Reshaping a nanobody against a Flavobacterium DUF3592 protein

The target is a DUF3592 domain-containing protein from an unclassified Flavobacterium, and the sequence used here may be just one domain of it. The site spans strands bearing hydrophobic side chains, along with helix and loop segments rich in charged and polar residues.

Target sequence: MINKLILKEAQILNFLYLMFILGSLYAVYRGTHRQDYLKQNCEFTIGRAFEYTGTGGNNGFVAYKYFVNGSIYKGDVRRNFEKASPLGKYYVLKYSKIKPEISEIYLNEEVTDSGKIVKAGFKYQKE

Starting nanobody: QVKLQQSGGGLVQPGGSLRLSCAASESLSKFLVMGWYRQAPGNQRELVATINVLGGTKYADSVKGRFTISRDNAKNTVYLQMNNLEPGDTAVYYCNLLRAYGTSSSEHYWGQGTQVTVSS

Backbone model:
Amino acid sequence: MINKLILKEAQILNFLYLMFILGSLYAVYRGTHRQDYLKQNCEFTIGRAFEYTGTGGNNGFVAYKYFVNGSIYKGDVRRNFEKASPLGKYYVLKYSKIKPEISEIYLNEEVTDSGKIVKAGFKYQKE
Amino acid sequence: QVKLQQSGGGLVQPGGSLRLSCAASESLSKFLVMGWYRQAPGNQRELVATINVLGGTKYADSVKGRFTISRDNAKNTVYLQMNNLEPGDTAVYYCNLLRAYGTSSSEHYWGQGTQVTVSS
Repeated sequence: MINKLILKEAQILNFLYLMFILGSLYAVYRGTHRQDYLKQNCEFTIGRAFEYTGTGGNNGFVAYKYFVNGSIYKGDVRRNFEKASPLGKYYVLKYSKIKPEISEIYLNEEVTDSGKIVKAGFKYQKE
Repeated sequence: QVKLQQSGGGLVQPGGSLRLSCAASESLSKFLVMGWYRQAPGNQRELVATINVLGGTKYADSVKGRFTISRDNAKNTVYLQMNNLEPGDTAVYYCNLLRAYGTSSSEHYWGQGTQVTVSS
């Protein structure tokens, strides 16, 4: 009787230990999630900066939008107050082919080629 | 690991031309920016020209109108056409490919360097 109870306690403790390890591994996996998607299965396209956003009083972010397979996606990037406004301009953007909502925009790499802008899904706009 | 092989340097007279080549072991489509830097003895390494993945170019003021950066994606090769060379262009030229992320991790890949000497 006592030996069977001790074995059950050991099995329960081993299961709880395994669940804790798996839970800890999952938490680490989620923390690196974004980086992995942008490193391995990514593609370049064009994003357009369209709005300053943020709740920190200075609108410290720049909102941008882009298209993947006809669907629109949005993201943001930290604003650089020392540079001219990026709003209304087009930039090189990298997105995950697996999760297209995960993206990075590069505000130092402007795109002005109207043919590429239209091919990326933006409507032609007269200046 | 990305490998970069440079070629095309050498000795040339003032007013002459050279074309530098940088062949990558991976597709150029994986890099945000490709470019050329140079370093003369006693000086800091300086930017010469870049081309981004979508074809946008940038040039140092000292080389505008004389140098042209280009690429051939089928050959995984970046070029620097240098015309009307001056003694001040004498330096070791390095190609660089940048794979950038929104984190602090750095992914610059450098070529071995190519000597360019402009001398009468």

Residues are numbered sequentially along each chain, not by an antibody scheme. Every structure and outcome here comes from computation, with nothing measured in an experiment.

At the start, all three of the nanobody's binding loops reach the target. In CDR1, Leu32 rests on target Phe44, Val92 and Tyr106. In CDR2, Val53 and Leu54 extend that hydrophobic contact, while Asn52 and Lys58 engage target Glu109. CDR3 meets target Lys39, Lys94, Glu104 and Tyr106. Each trial makes a substitution in the parent sequence, meaning the best nanobody so far, and is judged against it.

Ala100→Trp, in CDR3, is expected to reduce affinity. Like alanine, tryptophan lies against target Tyr106 and makes a backbone hydrogen bond to target Lys94. It adds a hydrogen bond to target Glu104, but binder Gly102 loses its own bond to that residue. The large ring may cost more to accommodate than this exchange returns.

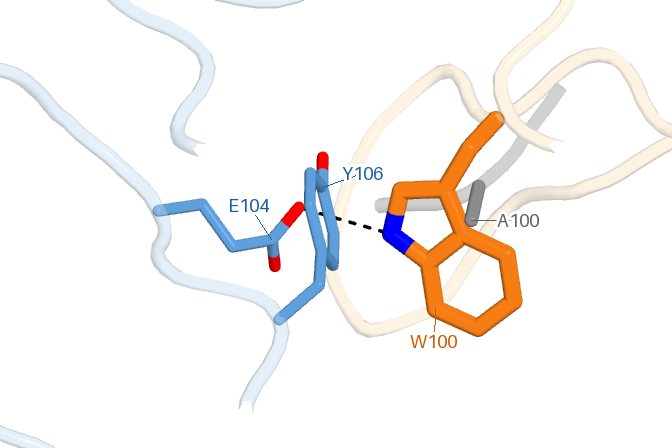
Ala100→Trp beside target Glu104 and Tyr106, with the old side chain in gray, the new one in orange and target residues in blue. Throughout, dashed lines are the polar contacts of just the one model drawn; the text counts only contacts that most of the models share.

Leu32→Met, in CDR1, brings a large drop in predicted affinity. Methionine keeps leucine's contacts with target Phe44 and Tyr106 but loses Val92. New packing nearby, of binder Asn52 on target Val92 and binder Leu54 on target Thr45, does not compensate. Both side chains are hydrophobic, so leucine's compact, branched shape is probably what suits this patch.

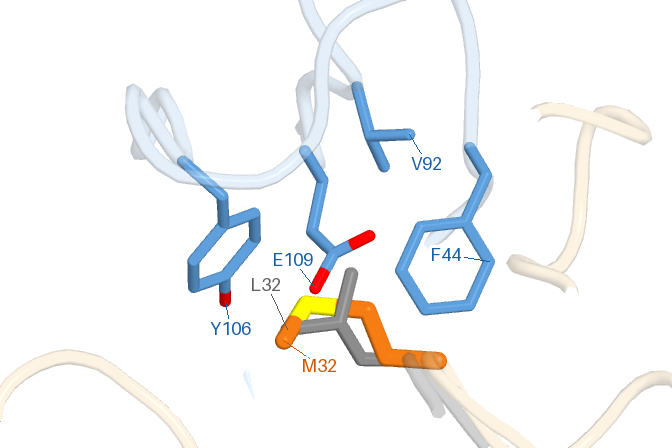
Leu32→Met with target Phe44, Val92, Tyr106 and Glu109.

Ser29→Asp leaves expected affinity about where it was. Either residue at this CDR1 position only grazes target Phe44, so the added negative charge seems to have little to act on. The parent sequence keeps serine.

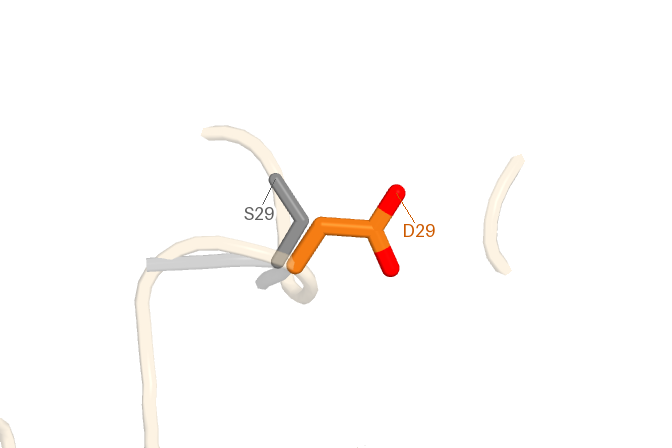
Ser29→Asp, with no target residue near enough to be drawn.

With Thr103→Ser, in CDR3, predicted affinity is essentially unchanged. Threonine makes glancing contact with target Gln35 and Glu104, whereas serine hydrogen-bonds to Glu104 through its backbone. An extra bond need not be a net gain, since polar groups give up water to form it. Threonine stays.

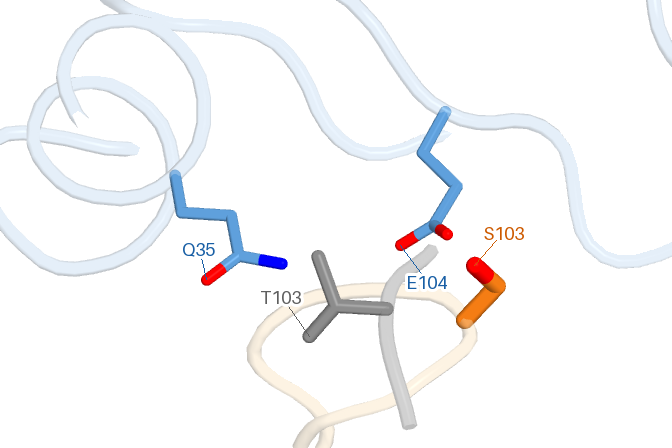
Thr103→Ser with target Gln35 and Glu104.

Lys30→Asp, in CDR1, is expected to make little difference to affinity. Both side chains merely brush target Phe44, and the backbone bond from binder Gly102 to target Glu104 drops out. Tolerance of a full charge reversal suggests that charge matters little here, and the substitution is not kept.

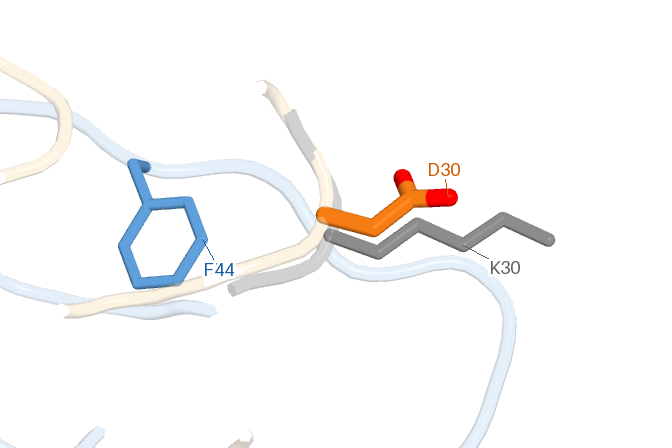
Lys30→Asp near target Phe44.

Val53→Met, in CDR2, is expected to reduce affinity sharply. Valine and methionine both sit against target Phe44, so the contacts do not explain the loss. One possibility is that short, beta-branched valine supports the loop's shape better than a long, flexible chain does.

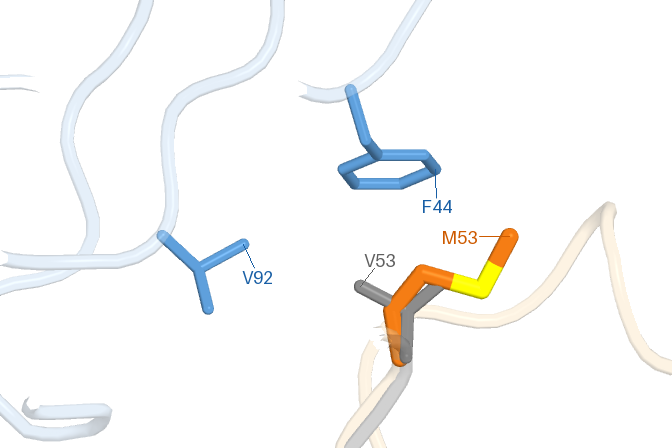
Val53→Met with target Phe44 and Val92.

For Leu32→Phe, the prediction is much weaker binding. Leucine fits against target Phe44, Val92 and Tyr106, but the phenylalanine variant cannot be placed reliably on the target, so its contacts are unknown. Together with the methionine result, this suggests that position 32 needs a particular shape as well as hydrophobicity.

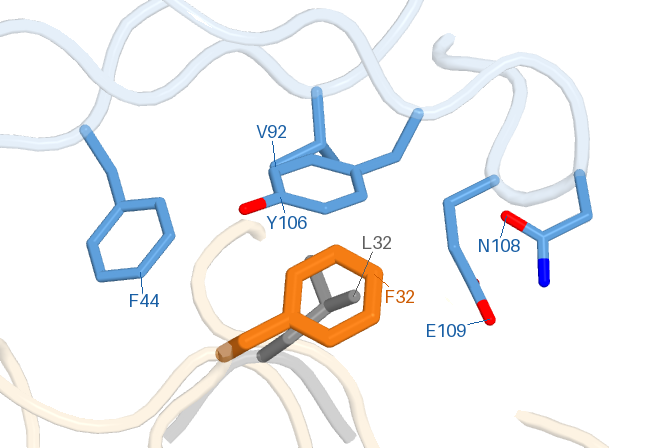
Leu32→Phe with target Phe44, Val92, Tyr106, Asn108 and Glu109.

Gly102→Pro, in CDR3, comes out roughly neutral for predicted affinity. Glycine's backbone hydrogen bond to target Glu104 gives way to packing against Gln35 and Leu38 on a target helix. Proline has no backbone NH to donate, but its ring offers nonpolar surface, and the effects may cancel. Glycine is retained.

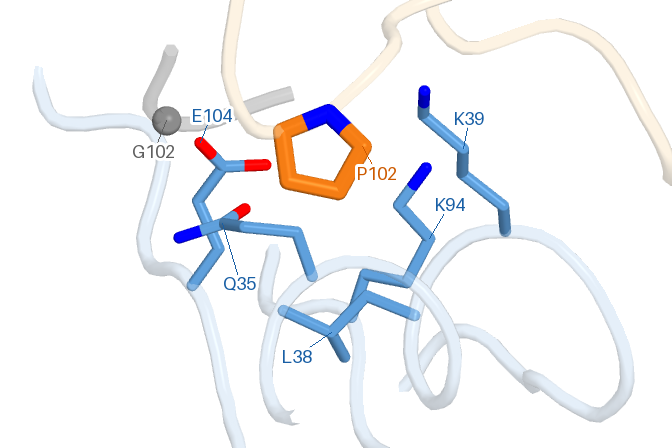
Gly102→Pro with target Gln35, Leu38, Lys39, Lys94 and Glu104.

Leu54→Phe, in CDR2, is expected to enhance affinity. Leucine touches target Ile46, Val92 and Val111 and makes a backbone hydrogen bond to Lys116. Phenylalanine preserves all of this and also presses against target Phe44, Thr45 and Lys116. Binder Asn52 gains contact with target Val92 and a bond to the backbone of target Glu110, while binder Gly102 loses its bond to target Glu104. The broad ring appears to cover this largely hydrophobic surface more fully, and Phe54 joins the parent sequence.

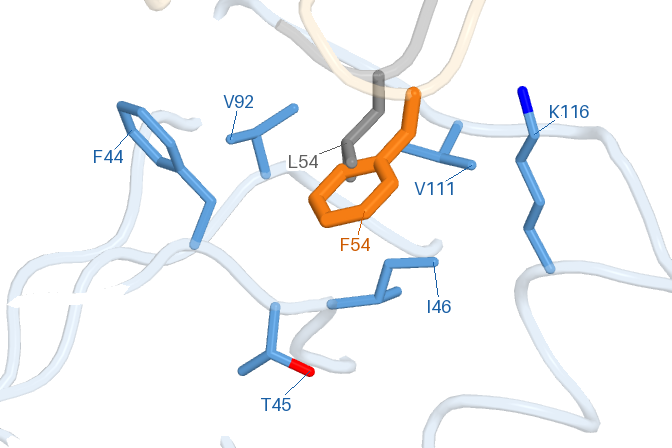
Leu54→Phe among target Phe44, Thr45, Ile46, Val92, Val111 and Lys116.

Arg99→Phe, in CDR3, raises predicted affinity. Arginine has no stable partner on the target, whereas phenylalanine lies against target Lys39, whose long hydrocarbon stem can suit an aromatic ring. Binder Tyr101 also gains contact with target Leu38, and binder Thr103 and Ser105 hydrogen-bond to target Glu104 and Gln35, respectively. Binder Asn52 gives up its packing on target Val92 and Glu109 and its bond to Glu110. The benefit may come from a better seating of CDR3 as a whole. Phe99 is carried forward alongside Phe54.

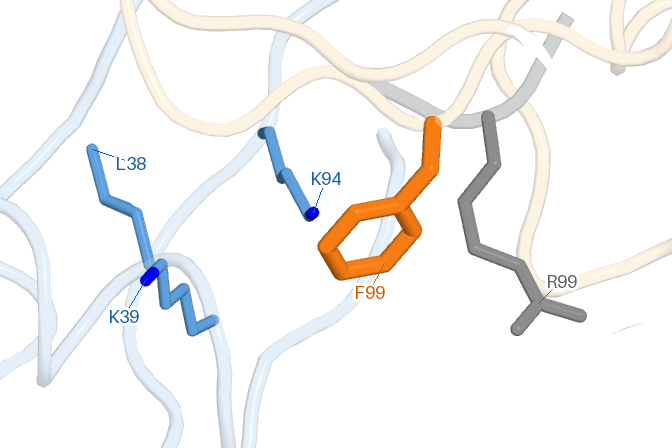
Arg99→Phe with target Leu38, Lys39 and Lys94.

Ser105→Asn, in CDR3, has no clear effect on expected affinity. Serine hydrogen-bonds to target Gln35, while asparagine only skims it. That bond therefore seems to contribute little on its own, and the parent sequence is unchanged.

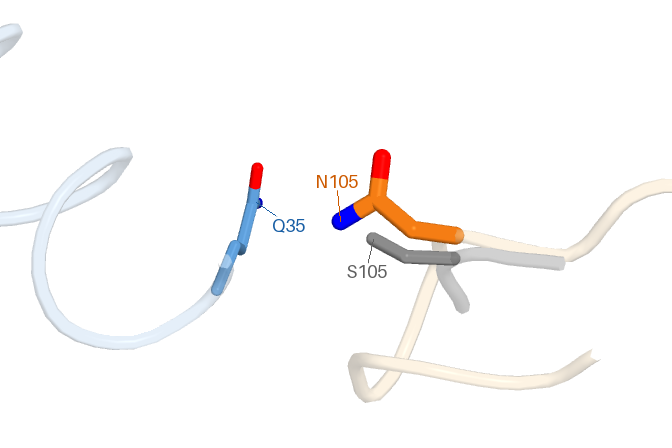
Ser105→Asn beside target Gln35.

Tyr101→Leu, in CDR3, lowers predicted affinity. Tyrosine lies across target Gln35, Leu38 and Lys39, but leucine makes only faint contact with Gln35 and Lys39. Binder Ser105 loses its bond to target Gln35, and binder Thr103 trades its bond to target Glu104 for packing, although binder Asn52 regains its bond to target Glu110. Leucine probably lacks the reach and flat face needed to cover this helix.

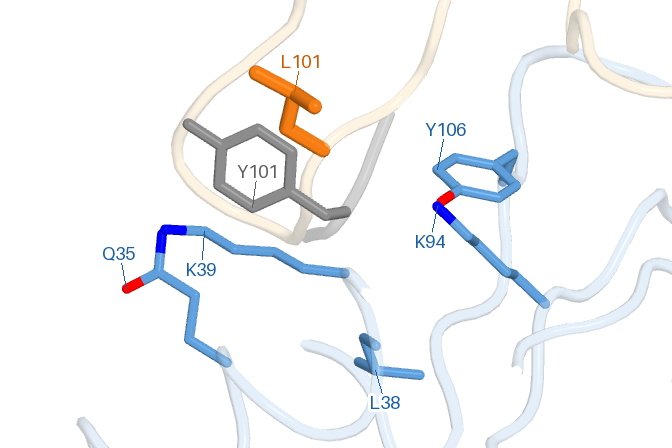
Tyr101→Leu with target Gln35, Leu38, Lys39, Lys94 and Tyr106.

Phe54→Trp is expected to reduce affinity. Tryptophan contacts the same target residues as phenylalanine, but the backbone hydrogen bond to target Lys116 is replaced by a bond to the backbone of target Thr45. The variants here suggest an optimum size: leucine leaves surface uncovered, while tryptophan may be bulky enough to shift the loop. Phe54 remains.

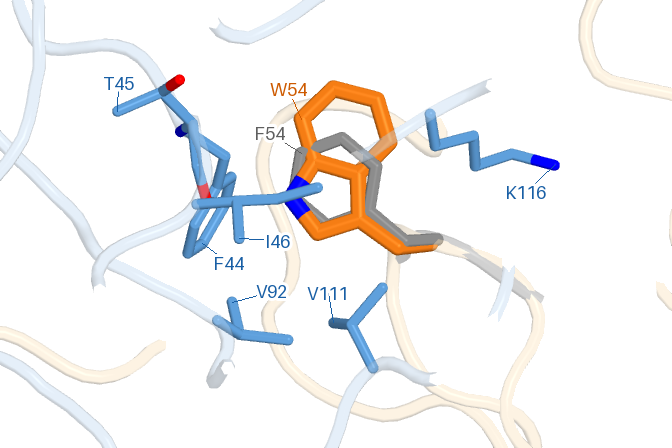
Phe54→Trp among target Phe44, Thr45, Ile46, Val92, Val111 and Lys116.

With Phe99→Asp, modelled affinity falls. The packing on target Lys39 disappears, and aspartate hardly reaches target Lys94, forming a salt bridge with neither lysine. Binder Leu32 also loses contact with target Glu109. Since phenylalanine outperforms both a positive and a negative residue, nonpolar contact seems to matter more here than charge.

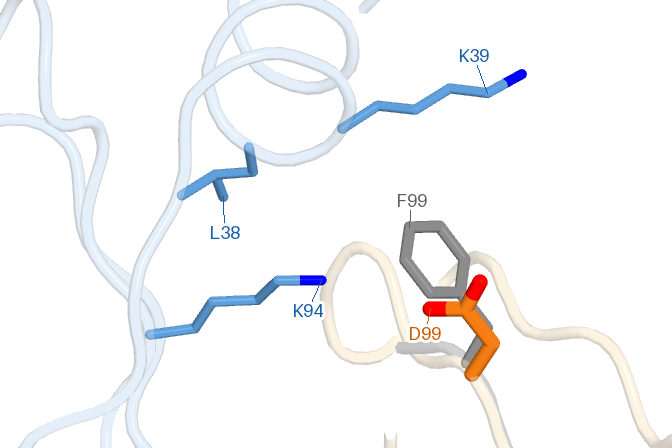
Phe99→Asp with target Leu38, Lys39 and Lys94.

Lys58→Leu, in CDR2, is predicted to weaken binding. Lysine forms a salt bridge with target Glu109 and a hydrogen bond to the backbone of target Asn108. Leucine's side chain can do neither and finds no lasting contact. This acidic target loop appears to favor a long side chain with a positive tip.

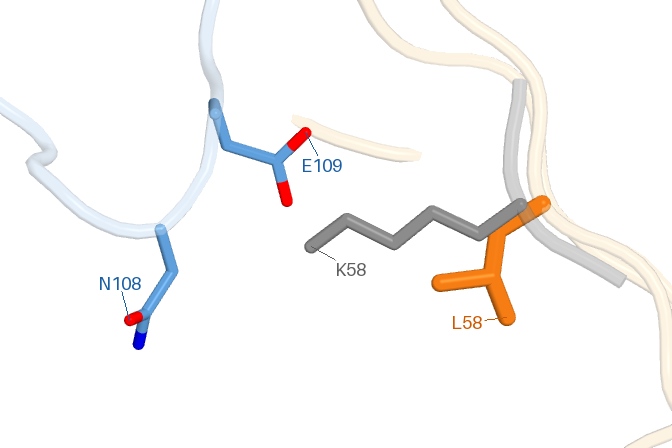
Lys58→Leu with target Asn108 and Glu109.

Asn52→Arg, in CDR2, is expected to reduce affinity greatly. Asparagine hydrogen-bonds to target Glu109, while arginine lies against it and forms a salt bridge. Binder Gly102 also recovers its bond to target Glu104. However, binder Leu32, Val33 and Phe54 lose their packing on target Tyr106, Glu109 and Val111, respectively. Making room for arginine probably disturbs the surrounding fit by more than the salt bridge is worth.

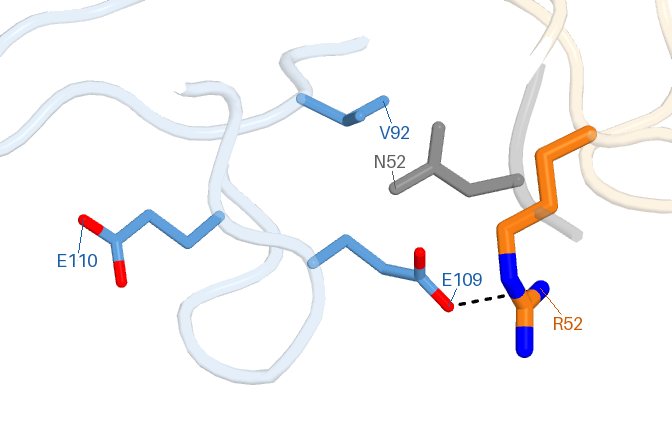
Asn52→Arg with target Val92, Glu109 and Glu110.

Gly56→Asn, in CDR2, is expected to enhance affinity. Glycine makes no consistent contact, but asparagine settles against target Glu110 and Val111 and hydrogen-bonds to both the backbone and side chain of target Thr112. Binder Asn52 also regains its bond to the backbone of target Glu110. An amide can both donate and accept hydrogen bonds, which likely suits this polar loop. Asn56 enters the parent sequence.

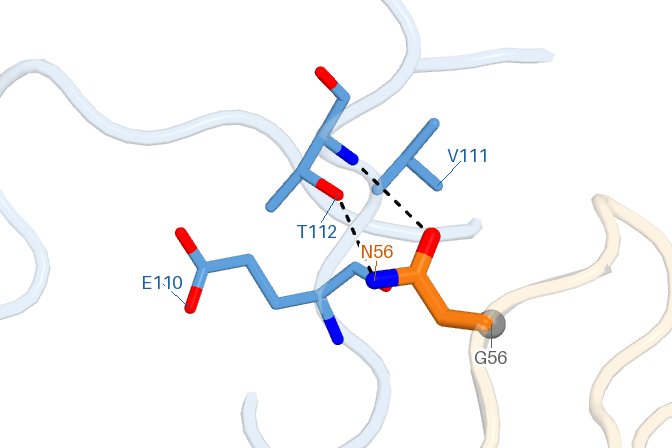
Gly56→Asn with target Glu110, Val111 and Thr112.

The best design overall is Leu54→Phe + Gly56→Asn + Arg99→Phe. It is expected to bind far more strongly than the starting nanobody, and its interface is modelled with confidence.

Final nanobody: QVKLQQSGGGLVQPGGSLRLSCAASESLSKFLVMGWYRQAPGNQRELVATINVFGNTKYADSVKGRFTISRDNAKNTVYLQMNNLEPGDTAVYYCNLLFAYGTSSSEHYWGQGTQVTVSS

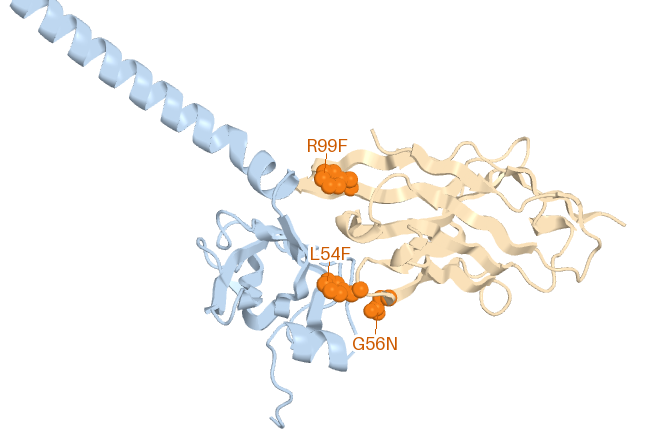
The final complex, with the target in pale blue, the binder in pale orange and the side chains of binder Phe54, Asn56 and Phe99 as orange spheres.

The predictions favor a binder that covers the hydrophobic strands around target Phe44, Ile46, Val92 and Tyr106 with closely fitted side chains: leucine at 32, valine at 53 and phenylalanine at 54. Along the target loop from Asn108 to Thr112, they favor polar partners, with small amides at binder positions 52 and 56 and a positive lysine at 58. Against the helix bearing target Gln35, Leu38 and Lys39, they favor aromatic rings, supplied by binder Phe99 and Tyr101, with a small alanine between them.

The changes to avoid, by these predictions, are methionine at 32 or 53, excess bulk at 32, 52, 54 or 100, a charged residue at 99, and leucine in place of Lys58 or Tyr101. Binder positions 29, 30, 102, 103 and 105 tolerate the substitutions tried but gain nothing from them. A new hydrogen bond or salt bridge is not enough by itself, and each predicted gain comes with added packing that leaves the central hydrophobic contacts in place.